# Reshaping a nanobody against an HPt domain-containing protein

A histidine sits on a loop of the target, an HPt domain-containing protein, with an arginine beside it and helices on either side. The starting nanobody is modelled across this loop and the neighbouring helical surface.

Target sequence: MSEPQNPGSPGATPPSAPAGLDAVALGRLRELDPDGRHGVLQRVLTAFETSLSRMLVQLAAEREGGNAAVVAGVAHTLKSSSASVGALELARACAEVEHRLRTGEPGSLGGDIERLTLAGESALATVRAMLRP

Starting nanobody: QVQLVESGGGLVRPGGSLRLSCAASGSTFSALITGWYRQAPGKQRELVARIFFDGYADYADSVKGRFTISRDNAKNAVYLQMNSLKPEDTAVYYCNARYVSYGVYEYWGQGTQVTVSS

Co-folded model of the target and the binder:
Amino acid sequence: MSEPQNPGSPGATPPSAPAGLDAVALGRLRELDPDGRHGVLQRVLTAFETSLSRMLVQLAAEREGGNAAVVAGVAHTLKSSSASVGALELARACAEVEHRLRTGEPGSLGGDIERLTLAGESALATVRAMLRP
Amino acid sequence: QVQLVESGGGLVRPGGSLRLSCAASGSTFSALITGWYRQAPGKQRELVARIFFDGYADYADSVKGRFTISRDNAKNAVYLQMNSLKPEDTAVYYCNARYVSYGVYEYWGQGTQVTVSS
């Protein structure tokens, strides 16, 4: 007994998922203040928003004739902070840019800046929406 | 990097008092949560008291009414006033702090011995 072969649904572009912070990372922050009455999560996200905003300005200043050491420093600082709040796409971008700049792998500083800026702006919008719903 | 240094431990008779201090160095950021944990021989480390950045203090049931946690932001220090000490309070006391910087970082001190004995 044989069944006819059905064509699958191959090649469909996955729908865009809404941007968001990683639930596991947020859960770890919520465990510090489980009922939320001390505002721990808000304080952490506010600190991240402030730092990320400042670093996006630093990146914009490097778009023309930029300093790789400055870009690497931004990537280094944002790598751990973005992971801590669950901005995992930004954390990944930071890690890869920092690695490329440290090791000299092929790429361009302008491309690094663009990648960090796009991921950073997405994370910033997400955090702002959480802080000011 | 933050470094936490405890002081104020020692030997005291039952009913006595001690004040533990924890000084933080190398940090320009306010602590999110700071507190004291203790570990007696053969036991797990347990929370004694903690204080949040908003000033709210939380205590283990076994020390409520006897211990008071406080902090001095100008000195970057946290204190544990321990009154009416009992032999079961004998332990190594550890300072713990979580800081907000570009993330949340946790630090531990190396501990100070408190011994309550006749």

All structures and changes in binding described here come from computation, not experiment. Residues are numbered sequentially along each chain, without an antibody numbering scheme. Each variant is built on the best design so far, called the reference, and compared with it.

## 1. Y56→H and S101→D

In the binder, Y56 of CDR2 rests against target H38, while S101 of CDR3 grazes target A47. The variant is superior by the score and becomes the reference.

H56 keeps the H38 contact, and D101 has no steady partner. Elsewhere, binder D58 gains a salt bridge to target R37, while V100 leaves target V44. The bridge may explain the gain, but neither substitution can be credited alone.

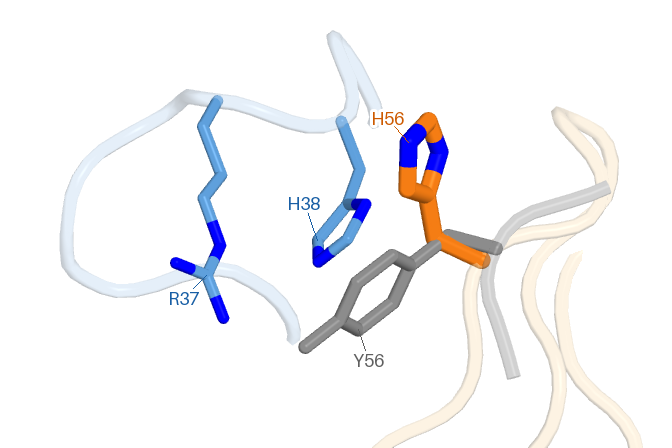
Y56→H beside target R37 and H38, with the old side chain gray, the new one orange and target residues blue. Each close-up shows one of several predicted models, with close polar atoms joined by dashes; the text goes by what most predictions agree on, which may be fewer bonds.

## 2. L32→I and G103→L

Binder L32 in CDR1 lies against target V40, R43 and V44; G103 in CDR3 skims target S81 and S84. Together the substitutions are predicted to be neutral, so the reference stands.

I32 retains only R43, while L103 meets target S80 and S81. Binder V100 regains target V44, but the D58 bridge and a backbone hydrogen bond to target S84 are among the losses. These changes plausibly cancel.

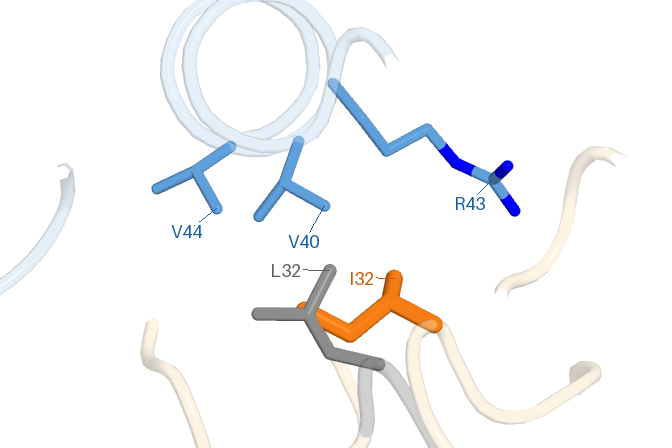
L32→I with target V40, R43 and V44.

## 3. A57→T

Binder A57 in CDR2 makes no lasting contact with the target. Threonine here is predicted to be deleterious and is dropped. It finds no partner either, so the contacts do not explain the result.

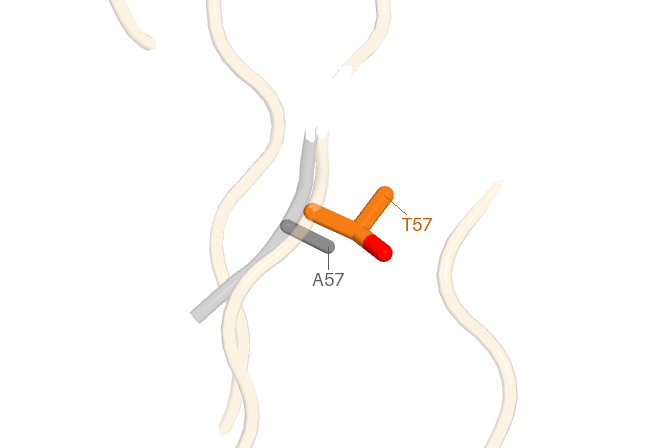
A57→T, with no target residue near enough to draw.

## 4. F52→L and Y105→H

Binder F52 in CDR2 covers target H38 and V40, and Y105 in CDR3 brushes target S80. By the score, this variant is inferior to the reference.

L52 reaches only H38, and H105 has no stable contact. Binder R50 gains a hydrogen bond to the backbone of target L32, but the D58 bridge disappears. Leucine may fill the space less well than a flat ring, though the two effects cannot be separated.

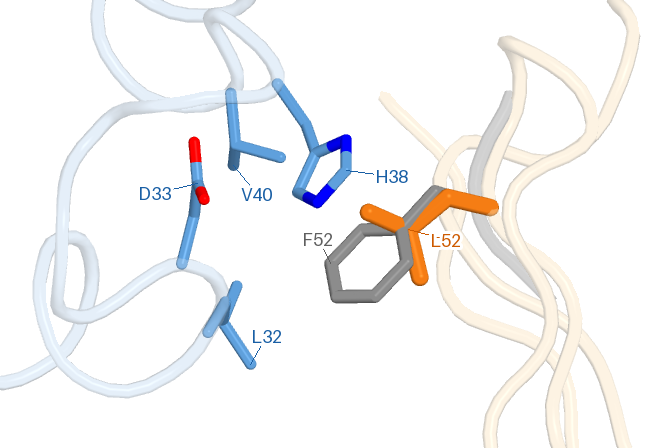
F52→L with target L32, D33, H38 and V40.

## 5. F52→M and F53→M

Both CDR2 phenylalanines touch target H38 and V40, and F53 also reaches target G39 and R43. Replacing the pair is predicted to be strongly deleterious, and the reference is kept.

The variant cannot be placed reliably on the target. Methionine is hydrophobic but flexible, which suggests that the rigid shape of one or both rings matters.

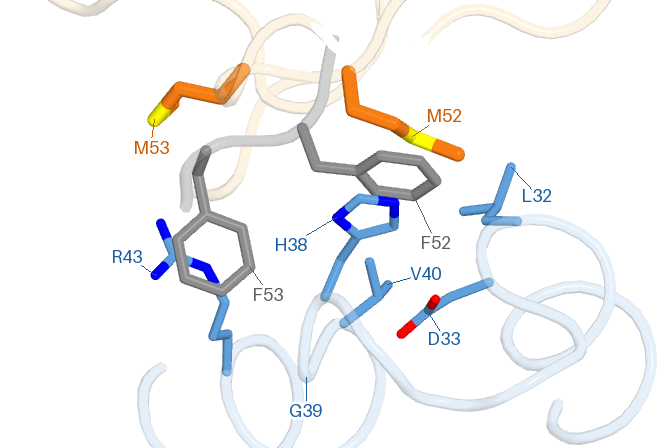
F52→M and F53→M with target L32, D33, H38, G39, V40 and R43.

## 6. L32→M, F52→S and Y102→H

These substitutions span all three CDRs. Binder L32 contacts target V40, R43 and V44; F52 contacts H38 and V40; and Y102 contacts S51, M55 and T77. The variant is far inferior by the score and is discarded.

No dependable binding geometry emerges. Trading the F52 ring for a small polar serine is a plausible cause, but the other substitutions may contribute.

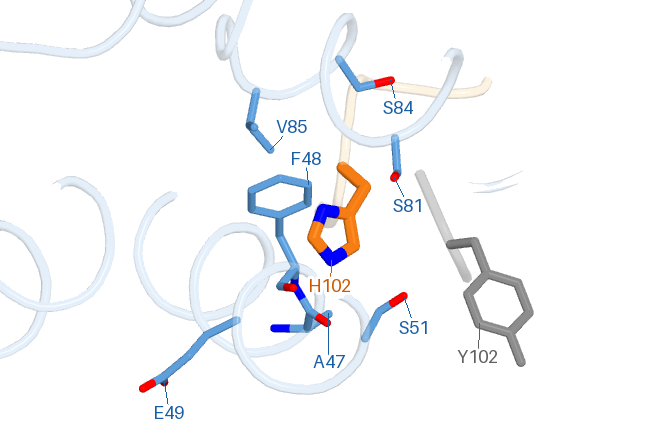
Y102→H, laid onto the reference pose, with target A47, F48, E49, S51, S81, S84 and V85.

## 7. T34→S and H56→R

Binder T34 in CDR1 has no steady target partner, while H56 leans on target H38. The combination is predicted to be beneficial, and both substitutions are carried forward.

S34 stays out of contact. R56 keeps H38 and hydrogen-bonds to the backbone of target R37, and binder V100 returns to target V44. These gains may outweigh the cost of bringing two positive arginines together.

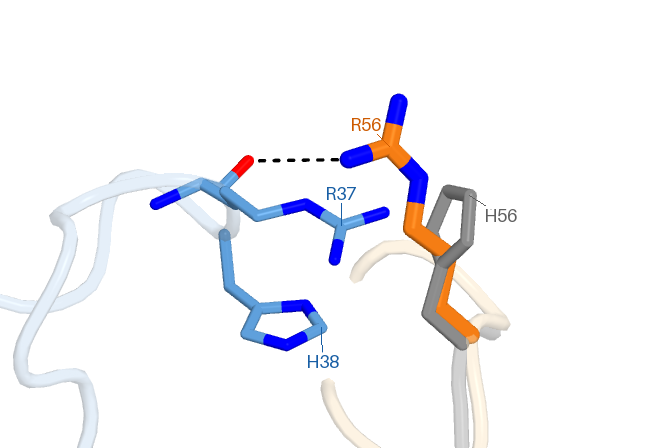
H56→R with target R37 and H38.

## 8. F52→L and R98→M

Binder F52 sits against target H38 and V40, and R98 in CDR3 against target L32. This pair is inferior by the score and is not adopted.

The nanobody shifts. L52 holds both partners, but M98 only grazes target V44 and S84. Binder V104 gains target A47 and F48, while binder L32 and F53 both lose target V40. Poorer coverage of that valine may be the cost.

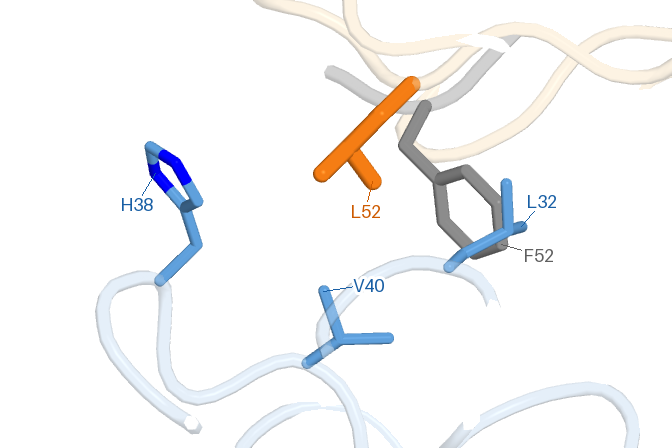
F52→L with target L32, H38 and V40, the reference binder laid onto the new pose.

## 9. F53→S and D54→S

Binder F53 spans target H38, G39, V40 and R43, and its neighbour D54 hydrogen-bonds to H38. The two serines are predicted to be highly deleterious, leaving the reference unchanged.

The modelled complex is too uncertain to read. Serine probably can neither replace the ring's nonpolar surface nor match the reach of aspartate.

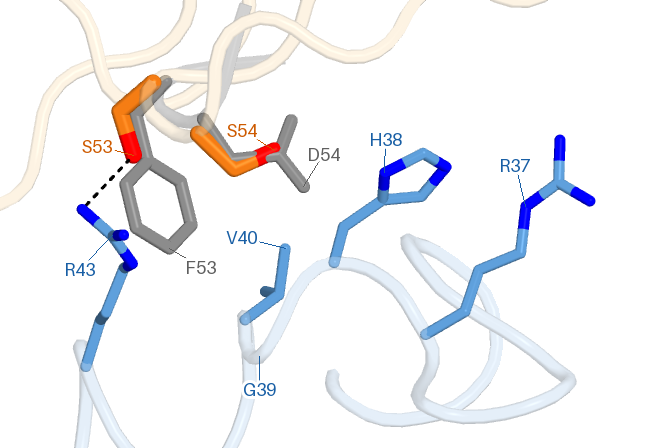
F53→S and D54→S with target R37, H38, G39, V40 and R43.

## 10. L32→M and F52→L

Binder L32 and F52 share target V40, with the leucine also touching R43 and V44, and the ring H38. By the score the variant is far inferior, and it is set aside.

It has no trustworthy placement. Altering two side chains around the same valine may loosen the hydrophobic centre of the interface.

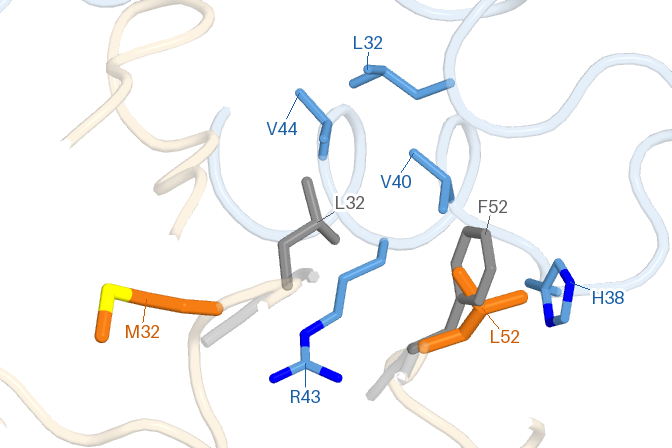
L32→M and F52→L, laid onto the reference pose, with target L32, H38, V40, R43 and V44.

## 11. S30→N

Binder S30 in CDR1 makes glancing contact with target R43. The substitution is predicted to be neutral and is not retained. N30 has no steady partner, consistent with a peripheral position where exchanging small polar residues matters little.

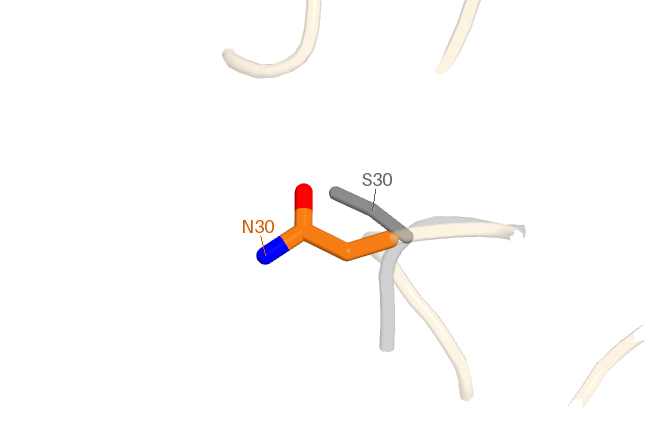
S30→N, with no target residue close enough to show.

## 12. S30→D and F53→L

Binder S30 lies at the fringe of target R43, while F53 contacts that arginine along with H38, G39 and V40. The predicted effect is strongly deleterious, so the reference stays.

No reliable pose is found. Since position 30 tolerates asparagine, suspicion falls on the lost ring, although the charge of aspartate is not tested separately.

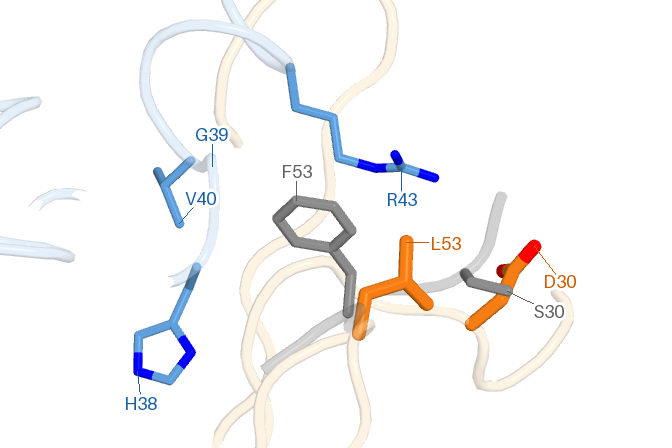
S30→D and F53→L with target H38, G39, V40 and R43.

## 13. Y102→G

In the current reference, binder Y102 of CDR3 rests on target T77. Glycine is superior by the score, and this variant becomes the reference.

G102 only skims target A47, F48, S51 and S81. However, binder V104 now settles against target S84, Y105 against target S80, and F52 against target L32. Removing the bulky ring and freeing the backbone probably lets other residues seat more closely.

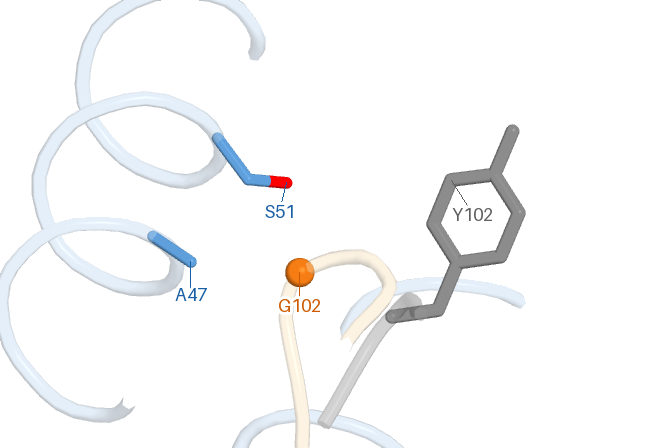
Y102→G with target A47 and S51, the previous binder laid onto the new pose.

## 14. L32→D, R56→E and V104→T

Binder L32 touches target V40 and R43. R56 lies on target H38, near the like charge of R37. V104 contacts target V44 and S84, with a backbone hydrogen bond to the latter. The trio is predicted to be beneficial and forms the new reference.

D32 makes a salt bridge with R43, E56 keeps H38 without the repulsion, and T104 preserves the valine's contacts. Binder I33 moves from target L32 to V40, and F53 gives up H38 and G39. A better charge match to the target's arginines is the likely reason, though no substitution is isolated.

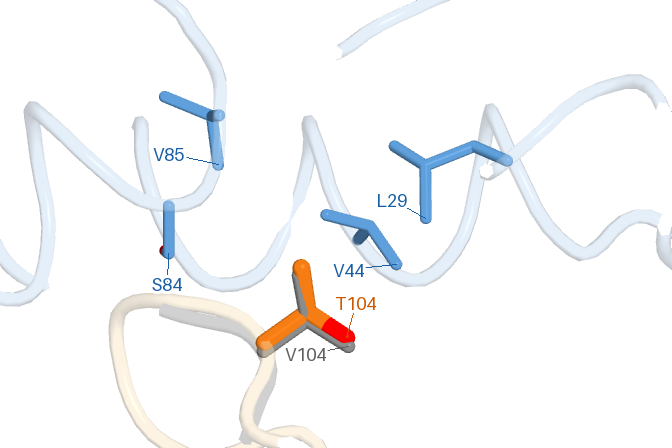
V104→T with target L29, V44, S84 and V85.

## 15. G102→N and T104→N

Binder G102 lightly meets target A47, F48, S51 and S81, while T104 sits against target V44 and S84. This variant is far inferior by the score and is dropped.

N102 has no steady contact, while N104 keeps both partners and hydrogen-bonds to S84. Binder D101 gains a salt bridge to target R43, but Y105 loses its hydrogen bond to the backbone of target S81. CDR3 may fit less well, although the contacts hardly explain so large a decline.

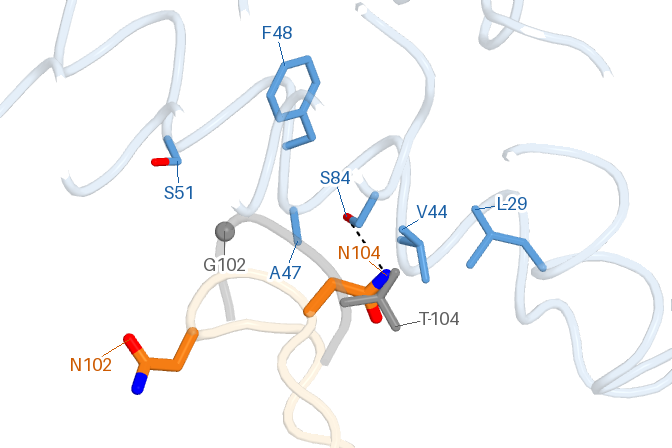
G102→N and T104→N with target L29, V44, A47, F48, S51 and S84.

## 16. F52→V, D54→E and G103→R

Binder F52 now touches target L32, H38 and V40, D54 hydrogen-bonds to H38, and G103 brushes target S81, S84 and V85. Changing all three is predicted to be severely deleterious, and the reference holds.

The variant's position on the target is uncertain. A lost ring, a longer acid and a bulky residue in place of glycine could each disturb the fit.

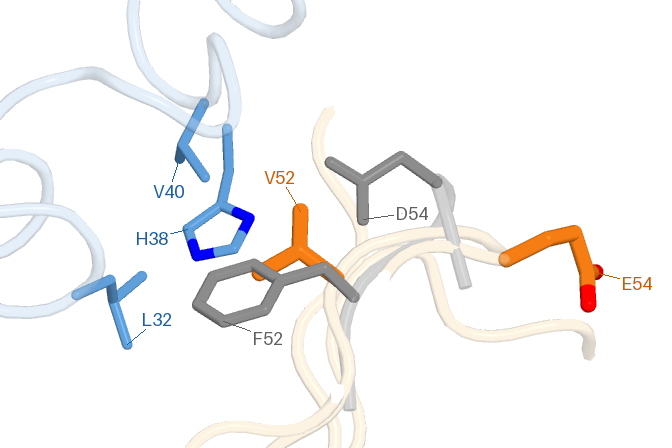
F52→V and D54→E, laid onto the reference pose, with target L32, H38 and V40.

## 17. F52→H and T104→N

Binder F52 lies among target L32, H38 and V40, and T104 beside target V44 and S84. By the score, the result is far inferior, so neither substitution is kept.

H52 retains H38 and hydrogen-bonds to the backbone of target L32, but loses V40. N104 keeps its partners, and binder Y105 again loses its bond to target S81. The polar ring may suit this nonpolar patch poorly, and N104, shared with variant 15, is also suspect.

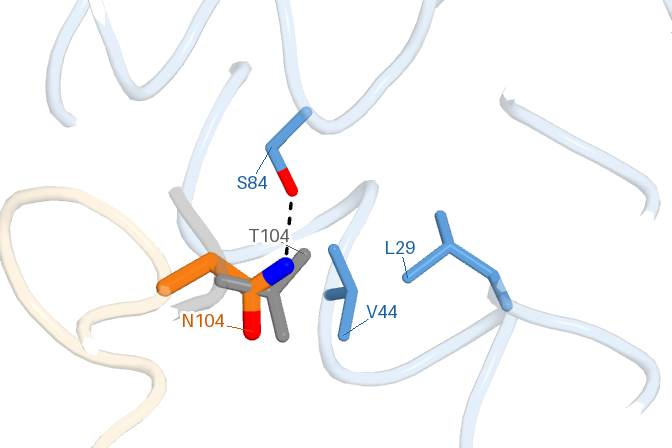
T104→N with target L29, V44 and S84.

## 18. I33→W and F52→Y

Binder I33 in CDR1 and F52 both contact target V40, with F52 also reaching target L32 and H38. Enlarging both is predicted to be strongly deleterious, and the variant is rejected.

The nanobody moves, with W33 hydrogen-bonding to the backbone of target G36, and Y52 to that of target P34. Both positions lose V40, as does binder F53. The larger side chains probably do not fit the earlier arrangement.

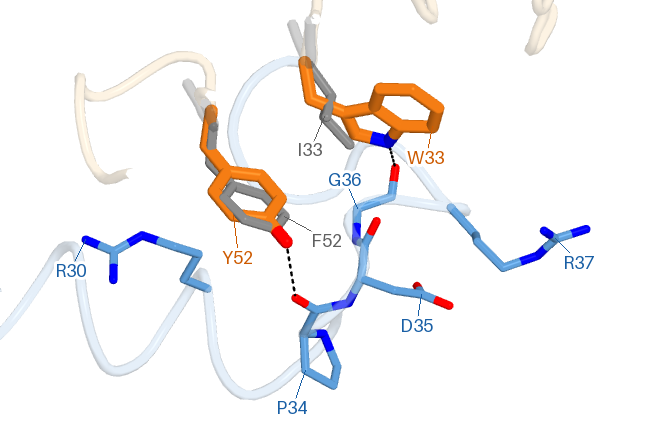
I33→W and F52→Y with target R30, P34, D35, G36 and R37, the reference binder laid onto the new pose.

## The resulting design and what the target favors

The best design is variant 14, which is far superior to the start by the score and has a confidently predicted interface. It carries L32→D, T34→S, Y56→E, S101→D, Y102→G and V104→T.

Final nanobody: QVQLVESGGGLVRPGGSLRLSCAASGSTFSADISGWYRQAPGKQRELVARIFFDGEADYADSVKGRFTISRDNAKNAVYLQMNSLKPEDTAVYYCNARYVDGGTYEYWGQGTQVTVSS

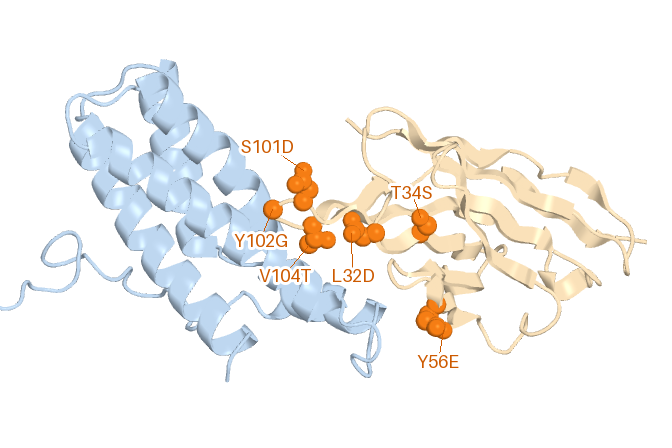
The whole final complex, with the target pale blue, the binder pale orange and side chains that differ from the start as orange spheres.

The predictions favor a hydrophobic centre in which binder F52 and F53, helped by I33, cover target V40 and its surroundings, while binder R50 and R98 flank target L32. Every variant that replaces either phenylalanine is inferior by the score, although each carries more than one substitution.

Around that centre they favor acidic side chains: binder D32 pairs with target R43, D58 with target R37, and D54 and E56 meet target H38. In CDR3 they favor glycine at 102 and a compact, branched threonine or valine at 104 against target V44 and S84, with V100 on target R43 and V44, and Y105 on target S80 and S81.

The predictions argue against smaller, more flexible or more polar replacements for the two phenylalanines, enlarging positions 33 and 52 together, threonine at 57, and probably asparagine at 104. In these models, a new hydrogen bond does not appear to make up for pulling a central ring away from target V40.